# Editing an antibody Fv against an acidic face of a DUF6894 protein

The problem at this site is how to bury charge. The target, a DUF6894 domain-containing protein from Rhizobiaceae, offers a loop crowded with carboxylates, flanked by arginines and by a helix that mixes charged side chains with methionines. A binder has to replace the water it strips from these groups without pushing like charges together.

Target sequence: MPRFFFHILTRTNIIRDEEGTDLTDLGAARSEAIKDARGMMSMAIREGRDLSHRHIEICDAVGTLLLKVAFSEAYEPGD

Starting Fv: VH: EVQLVESGGGLVQPGGSLRLSCAASGFIFIYKSIHWVRQSPGKGLEWVARIKQLRQTTRYADSVKGRFTISADTSKNTAYLQMNSLRAEDTAIYYCSRVGDVPGIYFAYWGQGTLVTVSS VL: DIQMTQSPILLSASVGDRVTITCRASQDISNELAWYQQRTNGSPRLLIYSASSLQSGVPSRFSGSRSGTDFTLTISSLQPEDEADYYCQQAYSDPVTFGAGTKVEIK

Modelled complex:
Amino acid sequence: MPRFFFHILTRTNIIRDEEGTDLTDLGAARSEAIKDARGMMSMAIREGRDLSHRHIEICDAVGTLLLKVAFSEAYEPGD
Amino acid sequence: EVQLVESGGGLVQPGGSLRLSCAASGFIFIYKSIHWVRQSPGKGLEWVARIKQLRQTTRYADSVKGRFTISADTSKNTAYLQMNSLRAEDTAIYYCSRVGDVPGIYFAYWGQGTLVTVSS
Amino acid sequence: DIQMTQSPILLSASVGDRVTITCRASQDISNELAWYQQRTNGSPRLLIYSASSLQSGVPSRFSGSRSGTDFTLTISSLQPEDEADYYCQQAYSDPVTFGAGTKVEIK
């Protein structure tokens, strides 16, 4: 099972995922990143912080960027 | 200084339940996974579960899946392992652990452990 | 799951001896292997990560090496405080798995 690494890009920093997660494929990895972004934004909103500018970079074990997921992708546009 | 302190171990009958706690300090709790690793004479060291703090996503060893639940309270910097439907083979010292600051699952920090004994 | 086979199960040696412990992985794990020390009544302590990298605070008499799927922990000059159990652990694939351990005794 391939291992994916979920690095969080902030305006000034990268919060690195040093452990990774074994997932079946990149689609599963994207779903995981969406859940991570949702969780972080939910906690931040309660504290009055907007994290929607952040991204998650999904990398493989050798550091190859496979997919970049914006936190703004974790919620549907407002009606 | 990173510290992890387990508590909640004890004697319990088969089929019973027990909740372990892991109090963490000395690091930003939400940025690190908390792992549970157990040690028994029969099976030695065995990884049990981990939680990623940010959205509390979880993974479990097959031997405990469906019976154990890992969780965390980020306001208390504490992780928990709820153990249900306990069996004799769950008897072990349970450690909580955190990986180091380098890439890979290398357990650089360990608590003192808490003993769980499952017997009639 | 990846099986980790340690040898020997028990090793008895004198202070000052060179001690070698081996660990074999059931498949390729690259260099993704850790070594742990556990003294009597103690918690595991990380010694080596990435097969050969020394953890901060660990004495330089400890070293690790890899040849294919065979991994070796070496204590260049055994000290009394090195009496302990030693475990390898693969970090390559979930679930991470440990060797059964090697007990090192001082004669």
């Amino acid at each position: 099972m391939p291992r994916f690494f979920f690095h969080i890009l902030t305006r000034t920093n990268i919060i690195r995922d040093e452990e990774g997660t074994d997932l079946t494929d990149l689609g599963a990895a994207r779903s995981e990143a969406i859940k991570d972004a949702r969780g972080m934004m939910s906690m931040a909103i309660r504290e009055g912080r907007d994290l929607s500018h952040r991204h998650i970079e999904i990398c493989d074990a050798v550091g190859t960027l496979l997919l970049k997921v914006a936190f703004s992708e974790a919620y549907e546009p407002g009606d | 200084e990173v510290q992890l302190v387990e508590s909640g171990g004890g004697l319990v009958q088969p089929g019973g339940s027990l909740r372990l706690s892991c109090a963490a300090s000395g690091f930003i709790f939400i940025y690190k996974s908390i792992h549970w690793v157990r040690q028994s004479p029969g099976k030695g060291l065995e990884w049990v579960a981990r939680i990623k703090q940010l959205r509390q996503t979880t993974r479990y060893a097959d031997s405990v899946k469906g019976r154990f639940t890992i969780s965390a309270d980020t306001s208390k910097n504490t992780a928990y392992l709820q153990m249900n439907s306990l069996r004799a083979e769950d008897t072990a010292i349970y450690y909580c652990s955190r990986v180091g600051d380098v890439p890979g699952i290398y357990f650089a920090y360990w608590g003192q452990g808490t003993l769980v004994t499952v017997s009639s | 799951d990846i099986q980790m086979t340690q040898s020997p199960i028990l090793l008895s040696a004198s202070v000052g001896d060179r001690v070698t412990i081996t660990c074999r992985a059931s498949q390729d794990i690259s260099n993704e292997l850790a070594w742990y020390q556990q003294r009597t009544n103690g918690s595991p302590r990380l010694l080596i990560y990435s097969a050969s990298s020394l953890q901060s605070g660990v004495p330089s008499r400890f070293s690790g090496s890899r040849s294919g799927t065979d991994f070796t922990l070496t204590i260049s000059s055994l000290q009394p405080e090195d009496e302990a159990d030693y475990y390898c652990q693969q970090a390559y694939s979930d679930p991470v798995t440990f060797g059964a351990g090697t007990k090192v005794e001082i004669k």

Binder residues are marked HC (heavy chain) or LC (light chain), unmarked residues belong to the target, and numbering is sequential along each chain. All structures and binding outcomes here are computed predictions, not measurements.

In the starting model, HC Ser33, HC His35, HC Val99 and HC Ile105 surround Glu19. CDR-H2 lies against the helix, and CDR-L3 meets Arg3 and Asp22. Each mutant is built on the best design so far, which we call the template.

## HC p.Pro103His

What HC p.Pro103His does to predicted binding, relative to the starting template, is improve it. The proline in CDR-H3 only grazes Glu18. Histidine packs against Phe5, hydrogen-bonds to the backbone of Ala61, and uses its own backbone to bond to Glu18. The gain probably reflects both the longer reach and the backbone NH that proline lacks. This mutant becomes the template.

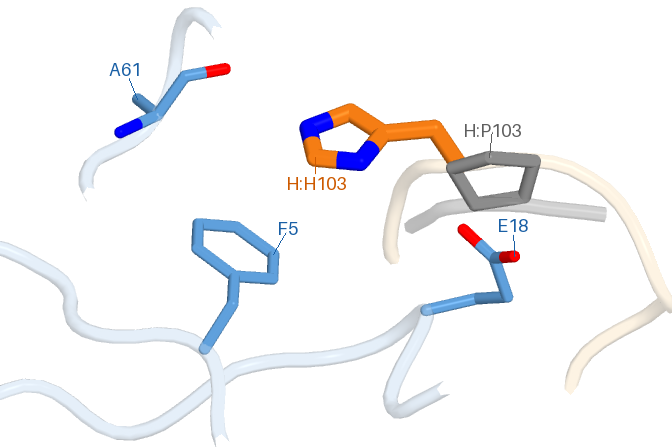
HC p.Pro103His with target Phe5, Glu18 and Ala61, showing the old side chain in gray, the new one in orange and target residues in blue. In every panel, a dashed line is a polar contact in that particular model; only those that persist from model to model count as bonds in the text.

## HC p.Val102Ala

Against the target, HC p.Val102Ala is predicted to perform on a par with the template. Either side chain at this CDR-H3 position just brushes Glu18, so the valine methyls seem to contribute little. New hydrogen bonds from HC Lys52 to the Gly20 backbone and from HC His103 to Glu18 bring no net benefit. Valine stays.

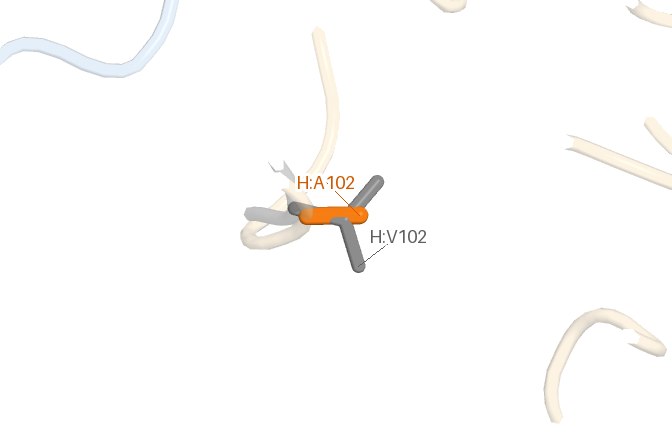
Close-up of HC p.Val102Ala, with no target residue near enough to draw.

## LC p.Asp94Tyr

With LC p.Asp94Tyr, modelled binding deteriorates. The CDR-L3 aspartate forms a salt bridge with Arg3 and both packs against Asp22 and bonds to it through the backbone, although this brings like charges close. Tyrosine gives all of that up for a glancing contact with Glu19. The ring is probably too bulky to take over those polar contacts, and the edit is dropped.

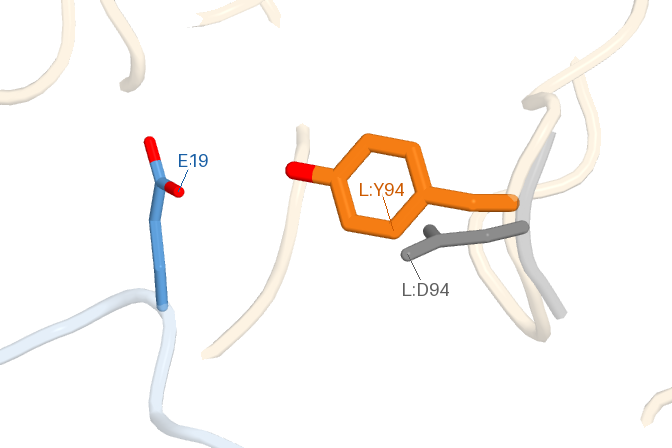
LC p.Asp94Tyr with target Glu19, the old binder superposed on the new pose.

## LC p.Ser93Ala

All told, LC p.Ser93Ala is predicted to bind no differently from the template. Serine and alanine both sit at the margin of Arg3 and Asp22, suggesting that this CDR-L3 hydroxyl does little work. The template is unchanged.

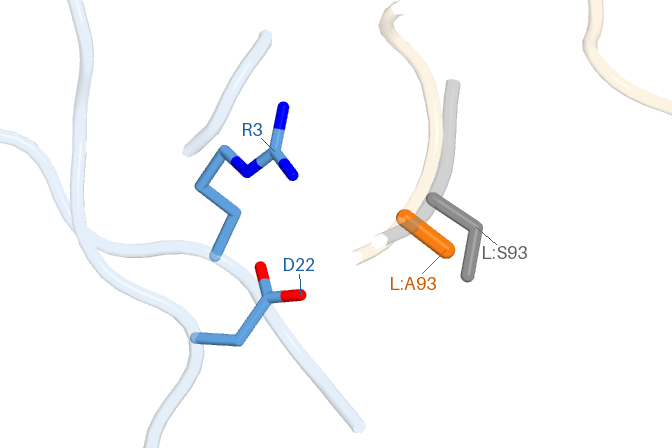
LC p.Ser93Ala beside target Arg3 and Asp22.

## HC p.Ser33His

The effect of HC p.Ser33His on computed binding is essentially nothing. This CDR-H1 serine hydrogen-bonds to Glu19; histidine does the same and adds packing. Elsewhere, HC Tyr31 gains a bond to Arg54 while LC Asp94 loses its backbone bond and packing with Asp22. The gains and losses may cancel, and the edit is not kept.

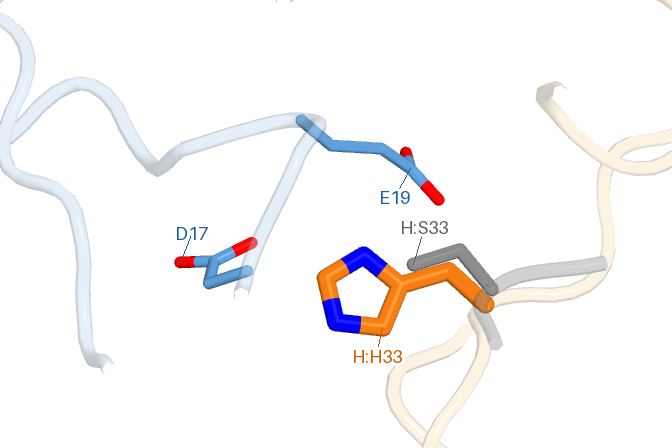
HC p.Ser33His with target Asp17 and Glu19.

## LC p.Ser93Thr

Against the target, LC p.Ser93Thr is expected to perform about as well as the template. Threonine, like serine, only skims Arg3 and Asp22. Taken with the alanine mutant, this suggests a position indifferent among small side chains. Serine remains.

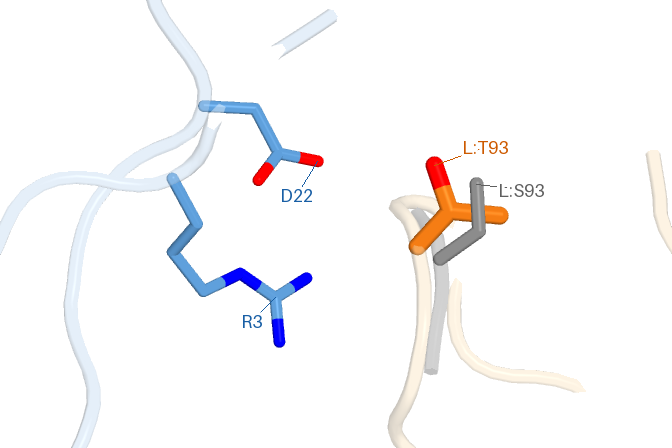
LC p.Ser93Thr beside target Arg3 and Asp22.

## LC p.Asp94Asn

With LC p.Asp94Asn, predicted binding improves greatly. Asparagine gives up the Arg3 salt bridge and the backbone bond and packing at Asp22, but it replaces the clash of charges with a hydrogen bond to Asp22. Across the interface, HC Tyr31 gains contacts with Ile8 and Arg54, and HC Lys52 forms a salt bridge with Glu19.

Tyrosine also removed the charge, so neutrality alone is not enough. The likely advantage of the amide is that it keeps aspartate's shape while donating to the neighbouring carboxylate. This mutant becomes the template.

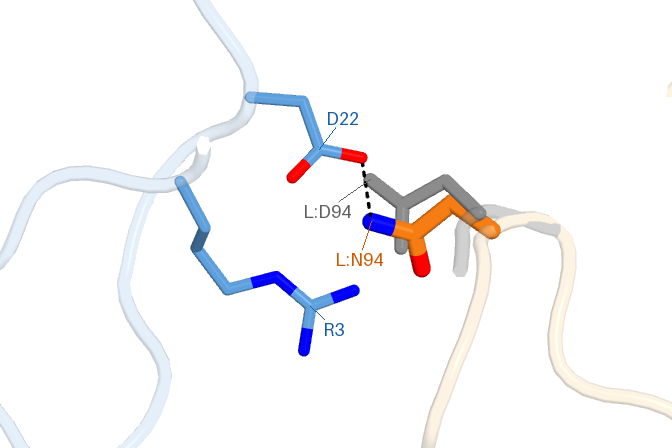
LC p.Asp94Asn with target Arg3 and Asp22.

## HC p.Ile105Leu

All told, HC p.Ile105Leu binds more weakly than the template in the model. Both isomers pack against Glu19 from CDR-H3, so the contacts do not explain the loss. Isoleucine's β-branch may suit the local shape better, and it is retained.

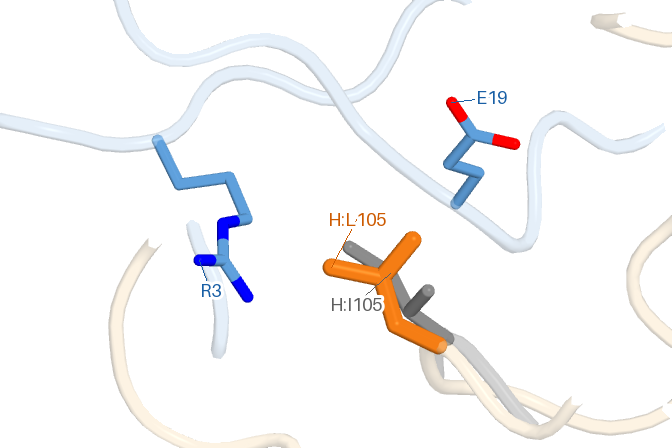
HC p.Ile105Leu with target Arg3 and Glu19.

## HC p.Val99Ile

What HC p.Val99Ile does to predicted binding is reduce it. Valine in CDR-H3 packs on Glu19, and isoleucine extends that contact to Glu18. Meanwhile, packing disappears between HC Tyr31 and Ile8, HC Lys52 and Thr21, and HC Leu54 and Gly39. The extra carbon may crowd the acidic loop, so valine stays.

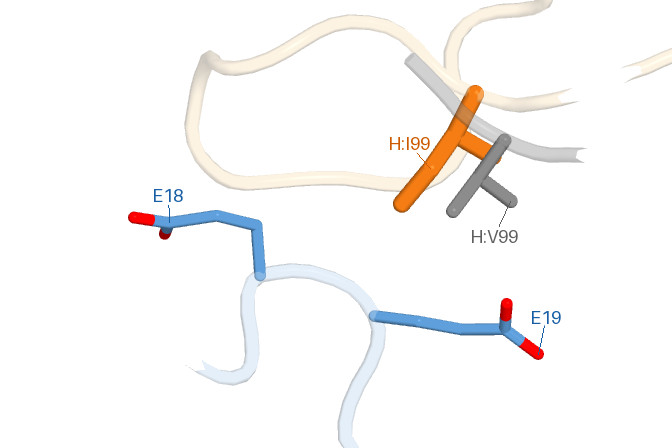
HC p.Val99Ile against target Glu18 and Glu19.

## HC p.His35Lys

Against the target, HC p.His35Lys is predicted to perform far worse than the template. The CDR-H1 histidine hydrogen-bonds to Glu19, whereas the lysine mutant yields no trustworthy pose from which to read contacts. A positive charge facing glutamate looks attractive, but a long, flexible chain is plausibly a poor substitute for a compact ring at the base of the loop. Histidine is kept.

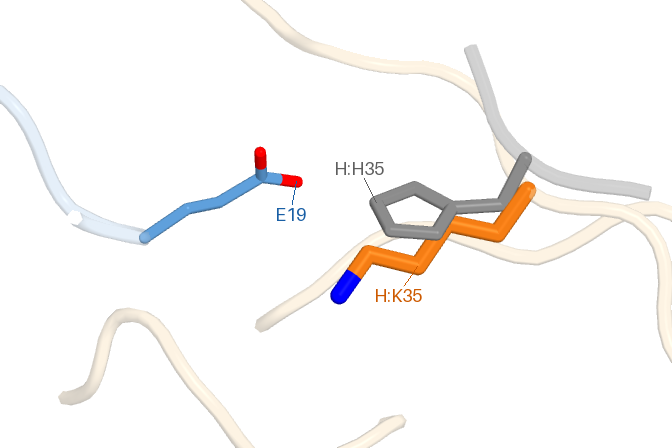
HC p.His35Lys with target Glu19.

## HC p.Ser33Ala

With HC p.Ser33Ala, modelled binding improves. Alanine loses the serine's hydrogen bond and hardly touches Glu19. The salt bridges from HC Arg50 and HC Lys52 to Glu19 also go. HC Lys52 exchanges packing on Thr21 for a hydrogen bond, and HC Arg55 comes close to the similarly charged Lys35.

These contacts do not readily explain the gain. Since serine and histidine both bond to Glu19 and neither matches alanine, that bond appears dispensable. This mutant becomes the template.

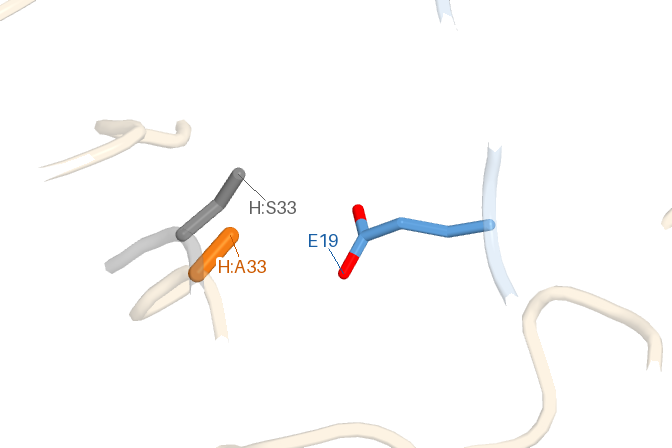
HC p.Ser33Ala beside target Glu19.

## HC p.His103Arg

All told, HC p.His103Arg is expected to bind more weakly than the template. Arginine preserves the histidine's contacts with Phe5, Glu18 and the Ala61 backbone, and adds packing on Ala61. However, it also places a positive charge near Arg16, and HC Leu54 loses its packing on Gly39. Repulsion is a reasonable explanation: even an acidic face has basic spots. Histidine stays.

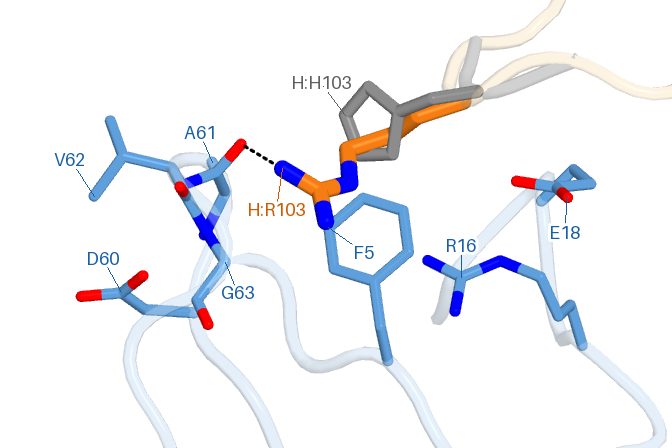
HC p.His103Arg among target Phe5, Arg16, Glu18, Asp60, Ala61, Val62 and Gly63.

## HC p.Val99Ile with HC Ala33 in place

What HC p.Val99Ile does to computed binding on this template is reduce it. Isoleucine again packs on Glu18 as well as Glu19, and here HC Arg50 regains its salt bridge with Glu19. The earlier packing losses do not recur, which points toward a local problem of fit. Valine is retained.

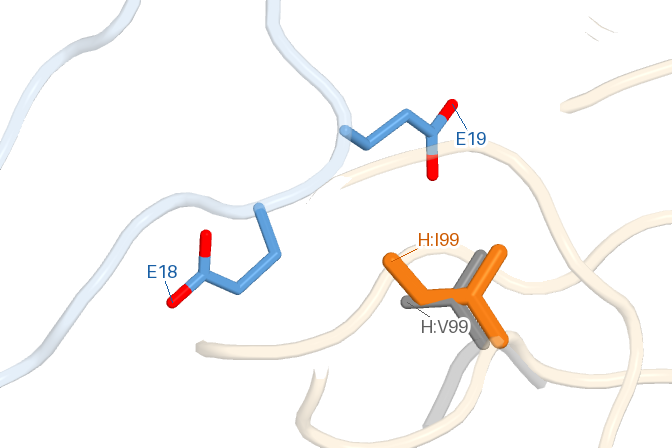
HC p.Val99Ile against target Glu18 and Glu19.

## HC p.Lys32Ser

Against the target, HC p.Lys32Ser fares far worse than the template in the prediction. The CDR-H1 lysine makes only marginal contact with Arg16 and Glu18, and serine makes no persistent contact. HC Leu54 slips off Gly39 while HC His35 gains packing on Glu19, but these shifts hardly account for so large a loss. Lysine may supply longer-range attraction to the acidic loop or support the binder's own conformation, and it stays.

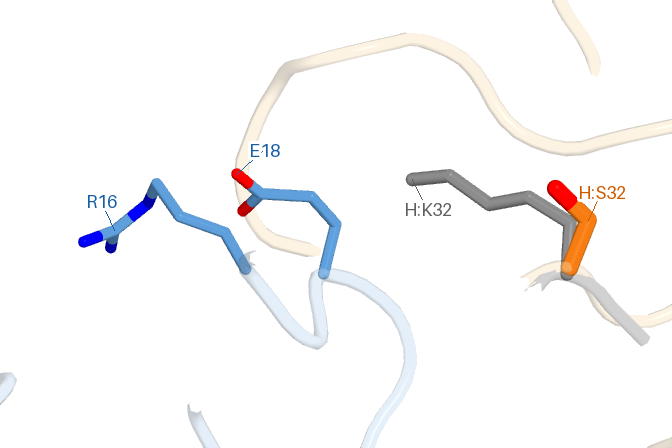
HC p.Lys32Ser with target Arg16 and Glu18.

## HC p.Gly100Ala

With HC p.Gly100Ala, predicted binding holds steady. Both residues lie at the fringe of Glu18, and added packing between HC His35 and Glu19 makes no evident difference. CDR-H3 seems to tolerate a methyl here without profiting from it, so glycine remains.

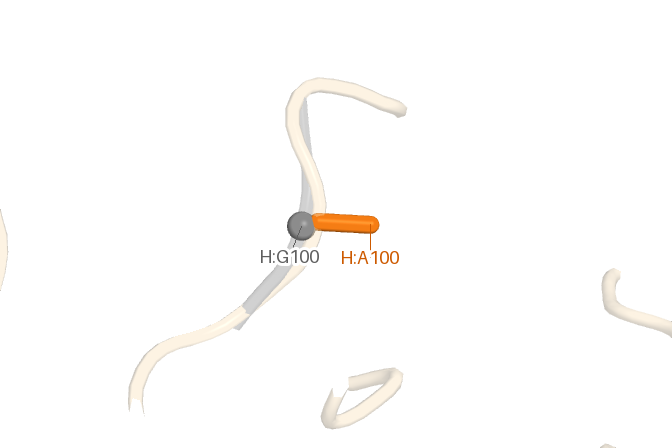
Close-up of HC p.Gly100Ala, with no target residue near enough to draw.

## LC p.Tyr92Arg

All told, LC p.Tyr92Arg is modelled to bind no differently from the template. This CDR-L3 position hydrogen-bonds to Arg3 through its backbone in both cases, which probably explains why so different a side chain is tolerated. The edit is not carried forward.

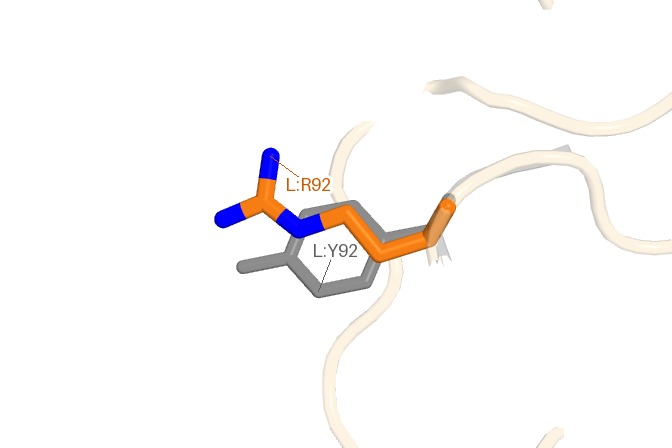
Close-up of LC p.Tyr92Arg, with no target residue near enough to draw.

## The resulting design

The best design combines HC p.Pro103His, LC p.Asp94Asn and HC p.Ser33Ala. It is predicted to bind far better than the starting Fv, and its interface is modelled with confidence.

Final Fv: VH: EVQLVESGGGLVQPGGSLRLSCAASGFIFIYKAIHWVRQSPGKGLEWVARIKQLRQTTRYADSVKGRFTISADTSKNTAYLQMNSLRAEDTAIYYCSRVGDVHGIYFAYWGQGTLVTVSS VL: DIQMTQSPILLSASVGDRVTITCRASQDISNELAWYQQRTNGSPRLLIYSASSLQSGVPSRFSGSRSGTDFTLTISSLQPEDEADYYCQQAYSNPVTFGAGTKVEIK

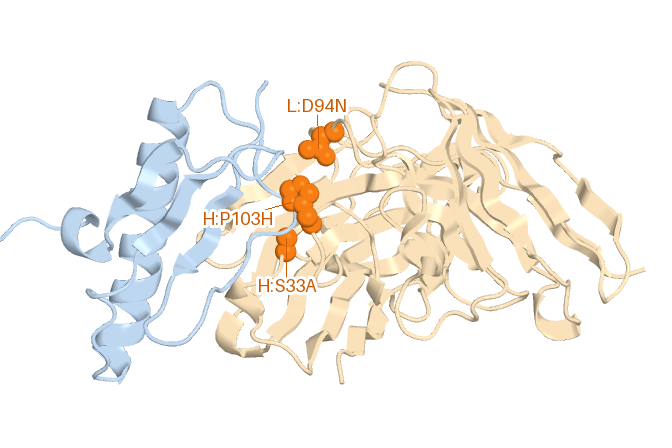
The whole final complex, with the target in pale blue, the binder in pale orange and side chains that differ from the start as orange spheres.

## What this target wants

Around Glu19, the predictions favor a closely fitted surround: HC His35 as the hydrogen-bonding partner, HC Val99 and HC Ile105 for packing, and a small nonpolar residue at HC 33. They also favor keeping HC Lys32, despite its sparse contacts.

On either side, they favor polar groups that avoid like charges. Histidine at HC 103 reaches Phe5 and Ala61 while its backbone, with that of HC Gly104, holds Glu18. Asparagine at LC 94 pairs with Asp22, and the backbones of LC Ala91 and LC Tyr92 hold Arg3. Small substitutions at HC 100, HC 102 and LC 93 matter little.

The rest of the modelled interface was never varied, so its preferences are untested. HC Ile30 and HC Leu54 cover the helix methionines, HC Arg55 pairs with Glu32 and Asp36, HC Tyr31 meets Ile15 and Arg54, and HC Lys52 bonds to Gly20 and Thr21.

The predictions argue against an acid or a bulky ring at LC 94, proline or arginine at HC 103, lysine at HC 35, and even modest reshaping of the aliphatic side chains on Glu19. Overall, they favor local fit and well-placed hydrogen bonds over simply adding positive charge.